The target is a putative Se/S carrier protein-like domain-containing protein from Bacillota.

Target sequence: MHIHMSIILVLSSVTYALKSQELLKKNNIYASLTRSPAVKAVKGCGYGLLIPASQEMRAIQILQNAGVNIIGIIS

Starting nanobody (both chains are numbered sequentially): QGQLVESGGGLVQPGGSLRLSCADAGSISSKYPMAWYRQAPGKERELVARITSDGITFYADFVKGRFTISRDNAKSTLYLQMNSLKPEDTAMYYCARFDFSEEPLTIYWGQGTRVTVSA

Backbone model:
């Protein structure tokens, strides 16, 4: 059983990751960019945004409303 | 395009237990990540627990070992065993399935099952 304080949203390119990071910042969600092995394993080219777990649904909704495709979630 | 149908909610006393079920009528694949969320009146919907496609589980801080998420792939059913229930657990509980194969990501939501914890 694991309790996690943060999650990683995986995006398909660095361009989308940077766009998403900026969009989330405008909404007071502060994300860190990461390329850990688990992120790279998602389709071989994923870029991760590390965010607080409590902000997960807000972040997903903001990105989806902006047309950003999320290709994975890592906890 | 399956529909998710939650059940198992109800009225229970503090300290009691409930087992929530979420049936995936679509039964397309057991390989999707799934989660339970909850929403109390006037509050935002919040993650309760998540299970990955390969069975790894994650829980929100407030769960503190009281809930267990599990999945029965043969029955295409997701479960949430809720023990030691407290009044603050009172909420609508929603099941969600994440389909990362779709572009954009599609999250399939159930309509929810109500849990009320009161004396």
């Amino acid at each position: 059983m694991h309790i996690h304080m943060s999650i990683i949203l995986v995006l398909s390119s660095v361009t989308y990751a940077l766009k998403s990071q900026e969009l989330l910042k405008k909404n007071n969600i502060y994300a860190s960019l990461t390329r850990s092995p688990a992120v790279k394993a998602v389709k071989g080219c994923g870029y991760g945004l590390l965010i607080p777990a409590s902000q997960e649904m807000r972040a997903i909704q903001i990105l989806q409303n902006a047309g950003v495709n999320i290709i994975g979630i890592i906890s | 395009q399956g529909q998710l149908v939650e059940s198992g909610g109800g009225l229970v006393q503090p300290g009691g237990s409930l087992r929530l079920s979420c049936a995936d009528a679509g039964s397309i694949s057991s390989k999707y990540p799934m989660a339970w969320y909850r929403q109390a009146p006037g509050k935002e919907r919040e993650l309760v627990a998540r299970i990955t496609s390969d069975g790894i589980t994650f829980y929100a801080d407030f769960v503190k070992g009281r809930f267990t998420i599990s999945r029965d792939n043969a029955k295409s059913t997701l479960y949430l065993q809720m023990n030691s229930l407290k009044p603050e657990d009172t909420a609508m509980y929603y099941c969600a399935r994440f389909d990362f194969s779709e572009e954009p990501l599609t999250i399939y939501w159930g309509q929810g099952t109500r849990v009320t914890v009161s004396a």

All structures and binding effects described here are predicted by computation, and none has been measured.

The F58K mutant, altered in CDR2 of the binder, underperforms the starting design in silico. F58 rests against target H4 and S75, whereas the lysine mutant cannot be placed reliably on the target. A flexible, charged chain may be a poor substitute for the flat aromatic ring.

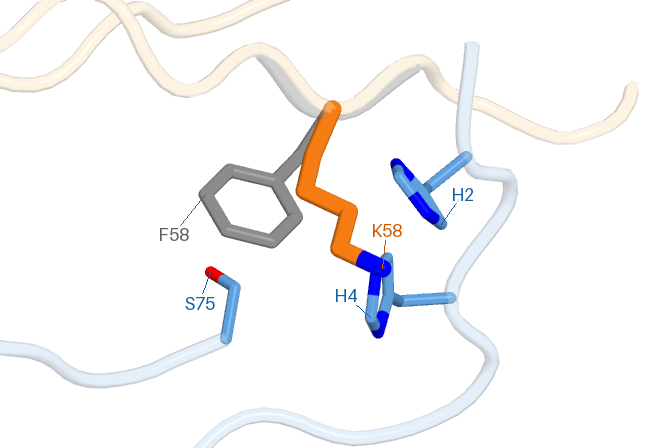
F58K laid onto the earlier design's pose, with the old side chain in gray, the new one in orange and target H2, H4 and S75 in blue. Throughout, dashed lines are the polar contacts of just the one model drawn; the description keeps to bonds found in a majority of the models.

In CDR3, F100A gives a predicted loss. F100 lies along target I70, I71, G72 and I73, a largely hydrophobic stretch where a loop runs into a strand. Alanine removes the ring that covers this surface, which probably explains why no dependable binding mode emerges.

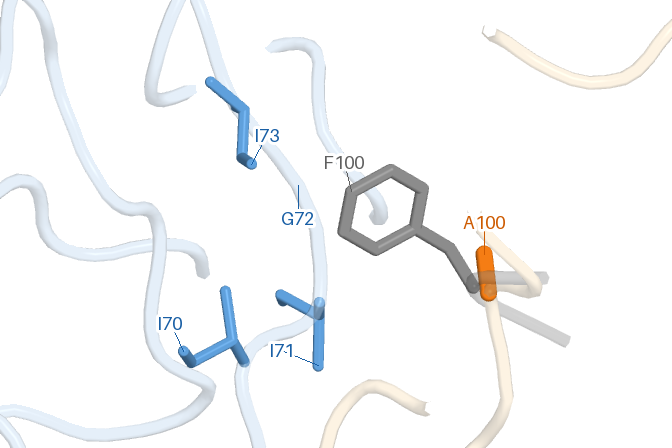
F100A superimposed on the earlier pose, beside target I70, I71, G72 and I73.

The predicted effect of F100L is also negative. Leucine retains more hydrophobic bulk than alanine, yet the packing against target I70 to I73 again gives way to an uncertain placement. Hydrophobic character alone appears insufficient here.

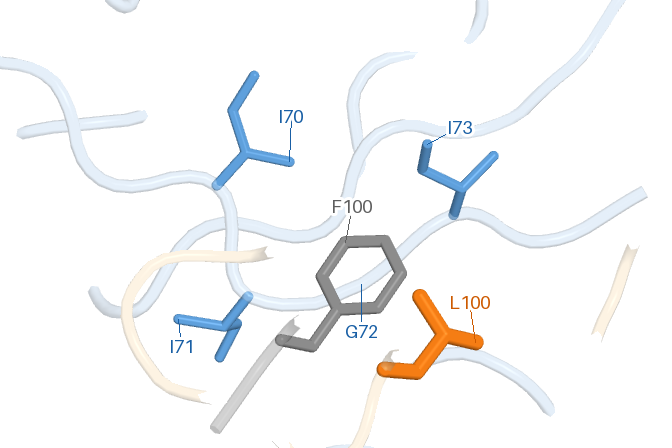
F100L with target residues I70 to I73.

F100V likewise underperforms in silico, and its complex is poorly defined. Valine is short and branches close to the backbone. Taken together, the alanine, leucine and valine mutants suggest that spanning target I70 to I73 takes a broad ring, which can lie close to the main chain where G72 has no side chain.

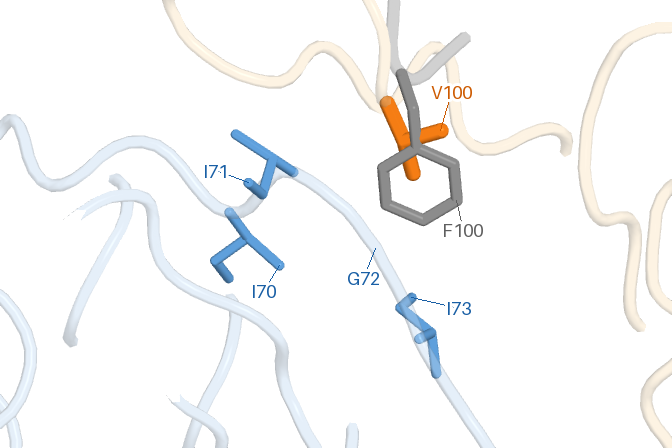
F100V beside target I70, I71, G72 and I73.

F98D, also in CDR3, produces a predicted loss. F98 contacts the strand residue I73 of the target, but with aspartate the binder finds no convincing orientation. The likely cost is that of removing water from a carboxylate beside a nonpolar side chain.

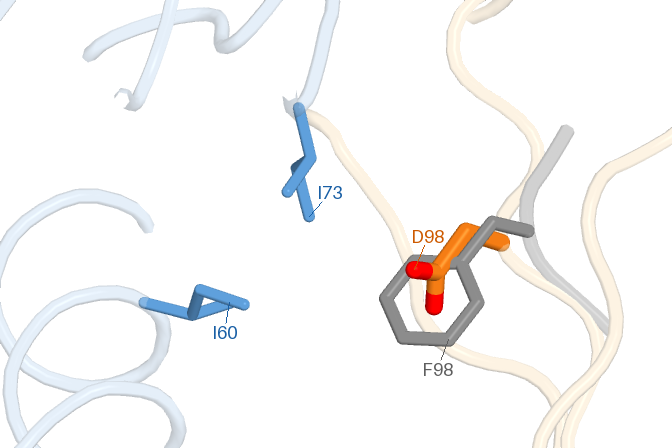
F98D laid onto the earlier pose, with target I60 and I73.

The CDR2 mutation Y59S is neutral in the prediction, so the starting design remains the best design so far. Y59 touches target M1 and forms a main-chain hydrogen bond with target H2. Serine keeps no persistent contact, while binder Y37 gains packing against target E56. The contacts with the very start of the target chain therefore seem dispensable.

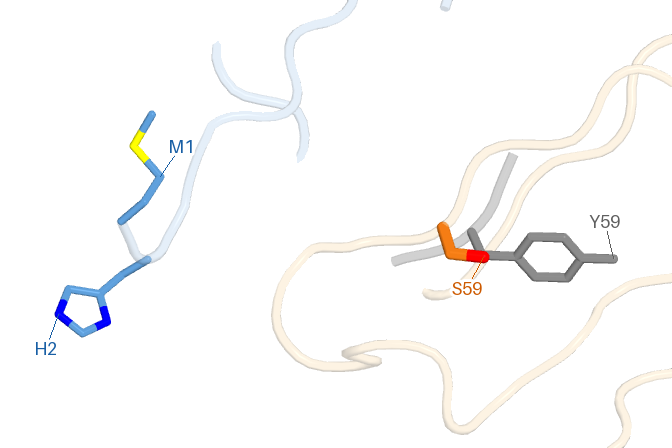
Y59S with target M1 and H2.

E103G, in CDR3, outperforms the starting design in silico and is carried forward. The glutamate lies against target N69 and hydrogen-bonds to it, whereas glycine only grazes target I70 and I71. The neighbouring binder residues adjust: P104 now contacts N69, F100 loses its contact with I70, and L105 exchanges its backbone hydrogen bond to N69 for one with the backbone of I70. Binder Y37 also gains packing against target E56. Glycine's conformational freedom plausibly lets the loop pair with the target main chain.

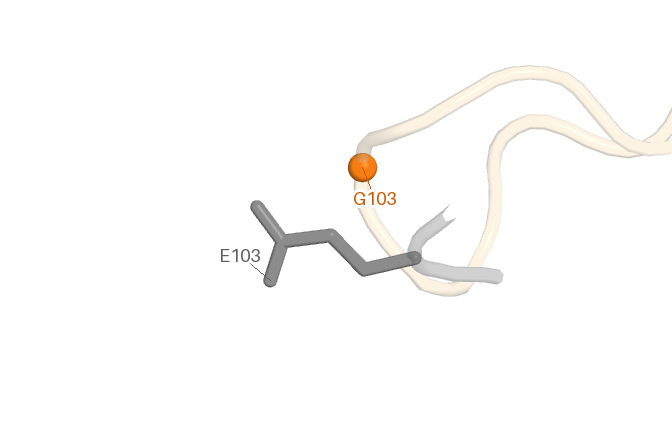
E103G, with the old binder laid onto the new pose and no target residue near enough to be drawn.

P104T, at the adjacent CDR3 position, leaves predicted binding about level with the best design so far and is not retained. Threonine preserves proline's contact with target N69 and adds hydrogen bonds to that residue and to the backbone of target I70. Such bonds may do little more than replace those the same groups would make with water.

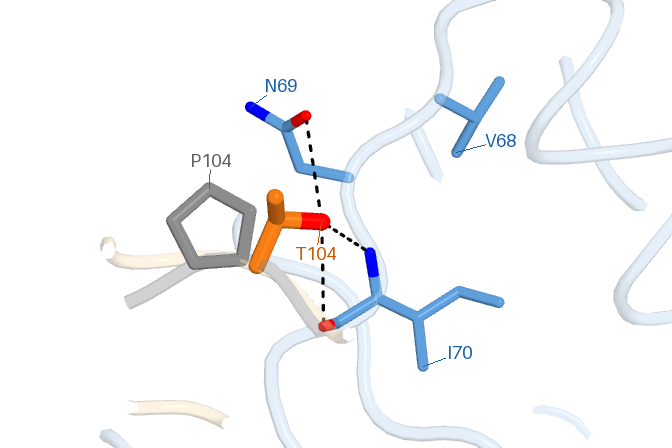
P104T alongside target V68, N69 and I70.

For F58L in CDR2, the predicted effect is negative. Leucine touches target M5 in place of H4 and S75, and the binder's framework residue Y37 loses both its hydrogen bond and its packing with target E56. The ring's shape may thus help to seat the neighbouring framework as well as supply contacts of its own.

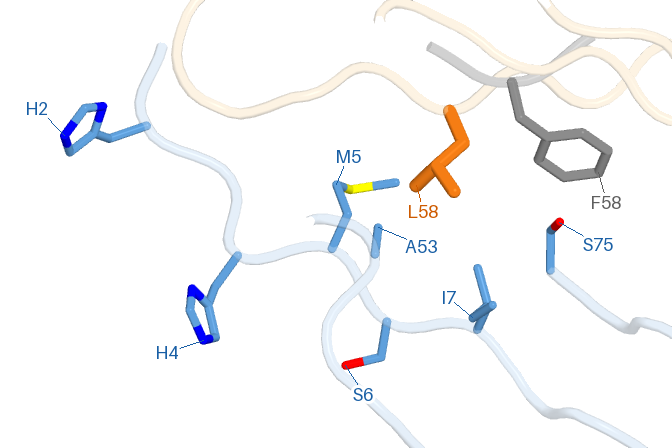
F58L among target residues including H4, M5, I7, A53 and S75.

F58D also brings a predicted loss. Aspartate stays against target H4 and hydrogen-bonds to it, but the contact with target S75 disappears, as does the packing of binder Y37 on target E56. A new polar bond evidently does not make up for the missing aromatic surface.

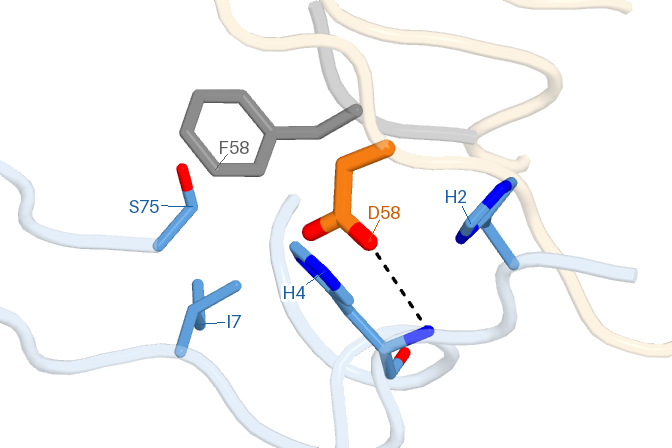
F58D with target H2, H4, I7 and S75.

The F58R mutant underperforms the best design so far in silico. Arginine leaves target H4 and S75 to form a salt bridge with target E56, and the binder shifts. Its F100 regains target I70, but its Y37 loses both interactions with E56 and its E44 no longer rests against target R58. An attractive charge pair thus seems to come at the expense of established framework contacts, and phenylalanine is kept.

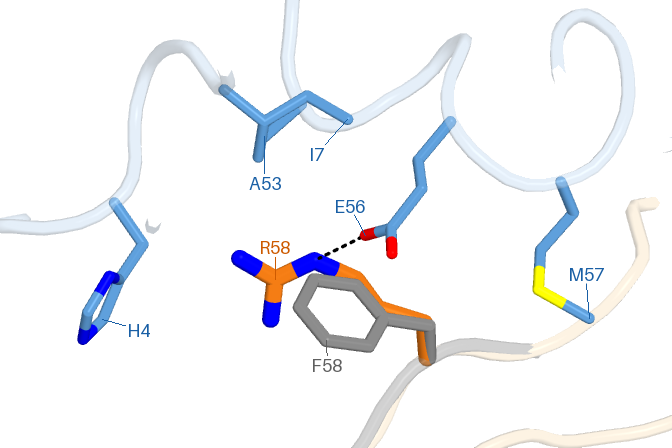
F58R, with the old binder laid onto the new pose, near target H4, I7, A53, E56 and M57.

I56S, in the binder's CDR2, yields a predicted gain and joins E103G in the best design so far. Neither isoleucine nor serine makes a lasting contact with the target, so the contacts do not explain this result.

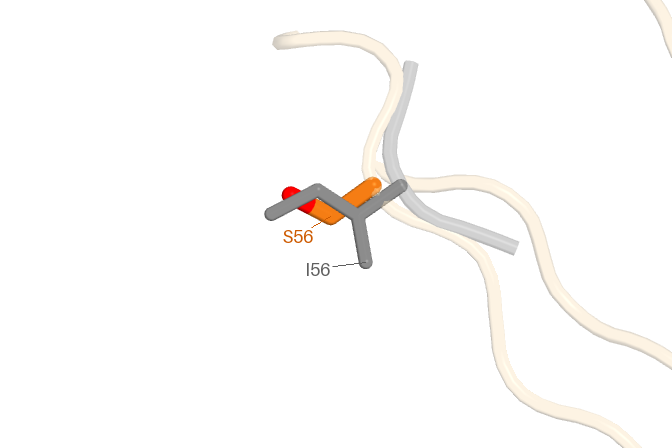
I56S, with no target residue close enough to be shown.

The CDR2 mutation R50I causes a large predicted loss. In the best design so far, R50 forms a salt bridge with E56 on a target helix and a hydrogen bond with target S75. The isoleucine side chain can make neither, and the mutant has no reliable docking position. This suggests that the arginine anchors the binder.

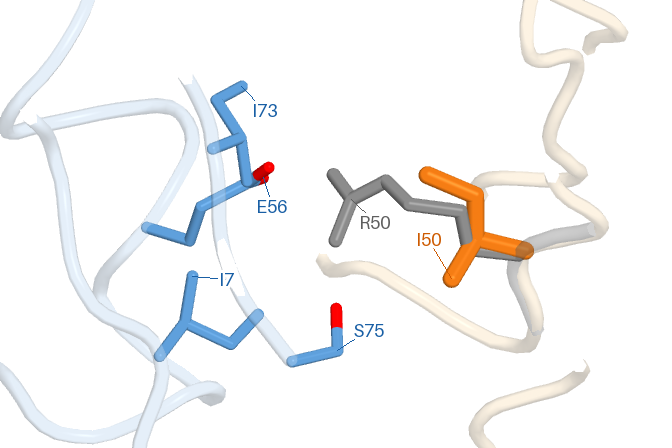
R50I placed on the earlier pose, with target I7, E56, I73 and S75.

With F98L in CDR3, the predicted effect is strongly positive, and the mutation is kept alongside E103G and I56S. Leucine only brushes target I73, against which phenylalanine packs, while the binder's framework residue D61 gains a hydrogen bond to the backbone of target M5. A smaller residue may let the binder settle more comfortably, provided that, unlike aspartate, it remains nonpolar. These modest contact changes do not fully account for the size of the gain.

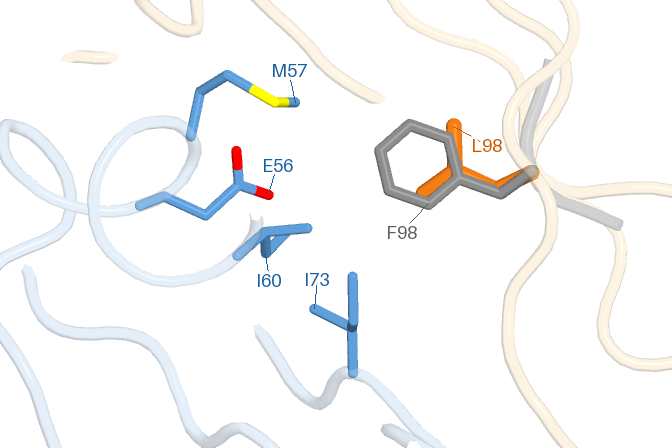
F98L with target E56, M57, I60 and I73.

R50H underperforms the updated best design by a wide margin in silico. The arginine's bonds to target E56 and S75 are lost, and the binder adopts a different pose, with histidine hydrogen-bonded to target T15 and lying against T15 and L18. Shorter and mostly uncharged at neutral pH, histidine probably cannot sustain the original charge pairing.

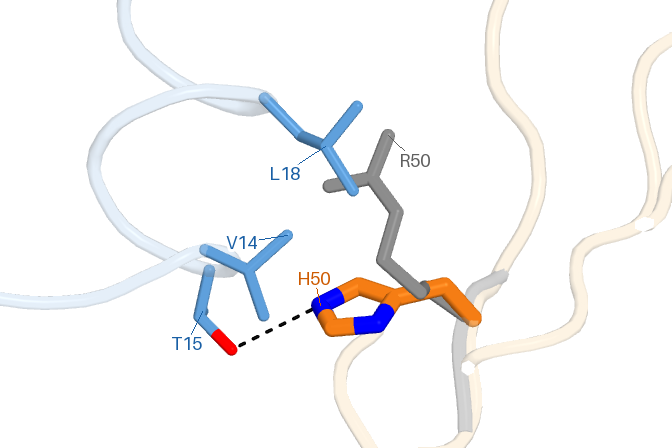
R50H near target V14, T15 and L18, with the old binder laid onto the new pose.

A large predicted loss also follows from R50T. Threonine gives up the same salt bridge and hydrogen bond, and meets target T15 and L18 in an altered binding mode. Since nonpolar, aromatic and small polar replacements all fare badly, position 50 appears to need arginine's reach and positive charge.

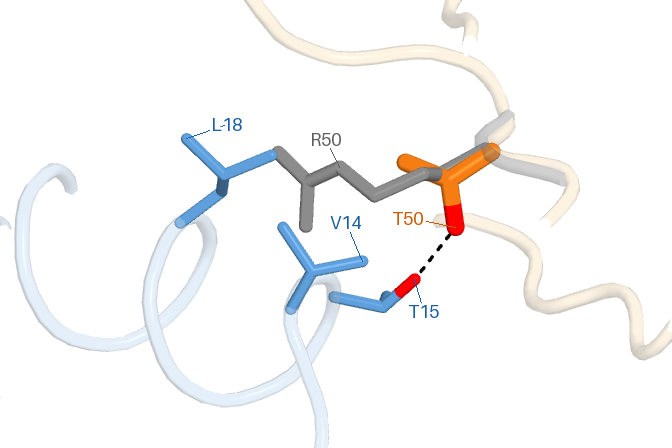
R50T and target V14, T15 and L18, with the old binder superimposed on the new pose.

P104G makes no appreciable difference in silico, and proline stays in CDR3. Its packing against target N69 is reduced to glancing contacts with N69 and I70. As with threonine, the result suggests that little depends on the side chain at this position.

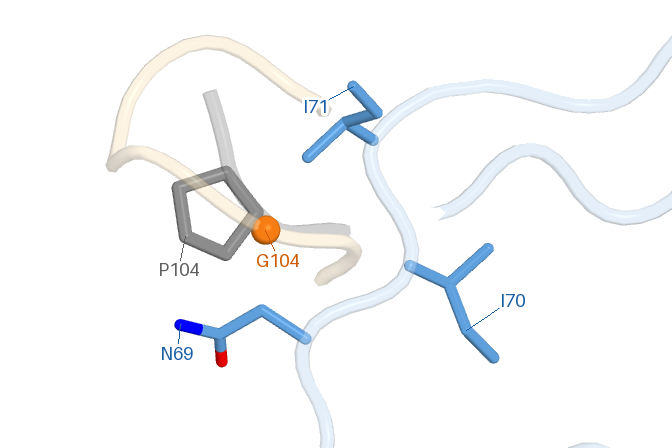
P104G beside target N69, I70 and I71.

The predicted effect of G103S is strongly negative. Serine replaces glycine's faint contacts at target I70 and I71 with a hydrogen bond to target N69, and binder L105 loses its main-chain bond to I70. The original glutamate shows the same pattern, supporting the inference that a side chain here holds CDR3 in a conformation less suited to backbone pairing.

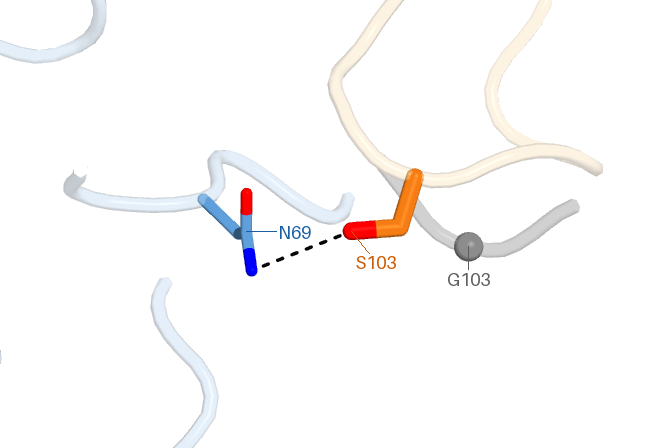
G103S next to target N69, with the old binder laid onto the new pose.

The best design overall carries I56S, F98L and E103G. It far outperforms the starting design in silico, and its interface is predicted with confidence.

Final nanobody sequence: QGQLVESGGGLVQPGGSLRLSCADAGSISSKYPMAWYRQAPGKERELVARITSDGSTFYADFVKGRFTISRDNAKSTLYLQMNSLKPEDTAMYYCARLDFSEGPLTIYWGQGTRVTVSA

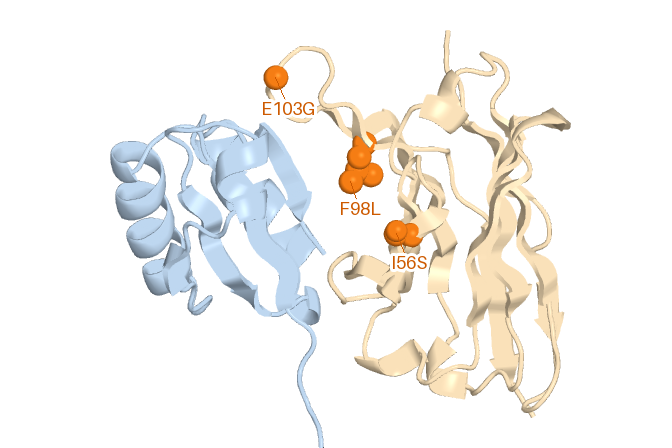
The whole final complex, with the target in pale blue, the binder in pale orange and the side chains that differ from the start as orange spheres.

Against this target, the predictions favor a charged anchor supported by aromatic packing and a backbone pairing. Binder position 50 calls for arginine, which bonds to target E56 and S75. Phenylalanine is preferred over every replacement tried at position 58, where it now contacts target M5, I7, A53 and S75, and at position 100, where it covers target I71 to I73. Binder L105 sits against target I60 and I70, and its backbone hydrogen-bonds to target Q64 and the main chain of I70. That pairing with I70 is favored by glycine at binder position 103. Leucine is preferred at position 98 and, for reasons that remain unclear, serine at 56, while positions 59 and 104 tolerate the changes tried.

Other binder residues complete the modelled interface, although their importance is untested by mutation. Y37 hydrogen-bonds to target E56 and joins I107 and W109 around target M57, E44 forms a salt bridge with target R58, and D61 engages target H4 and M5. The predictions argue against removing the arginine at 50, replacing the rings at 58 and 100 with aliphatic or charged side chains, placing an acid at 98, or adding a side-chain hydrogen bond at 103 at the cost of the backbone pairing.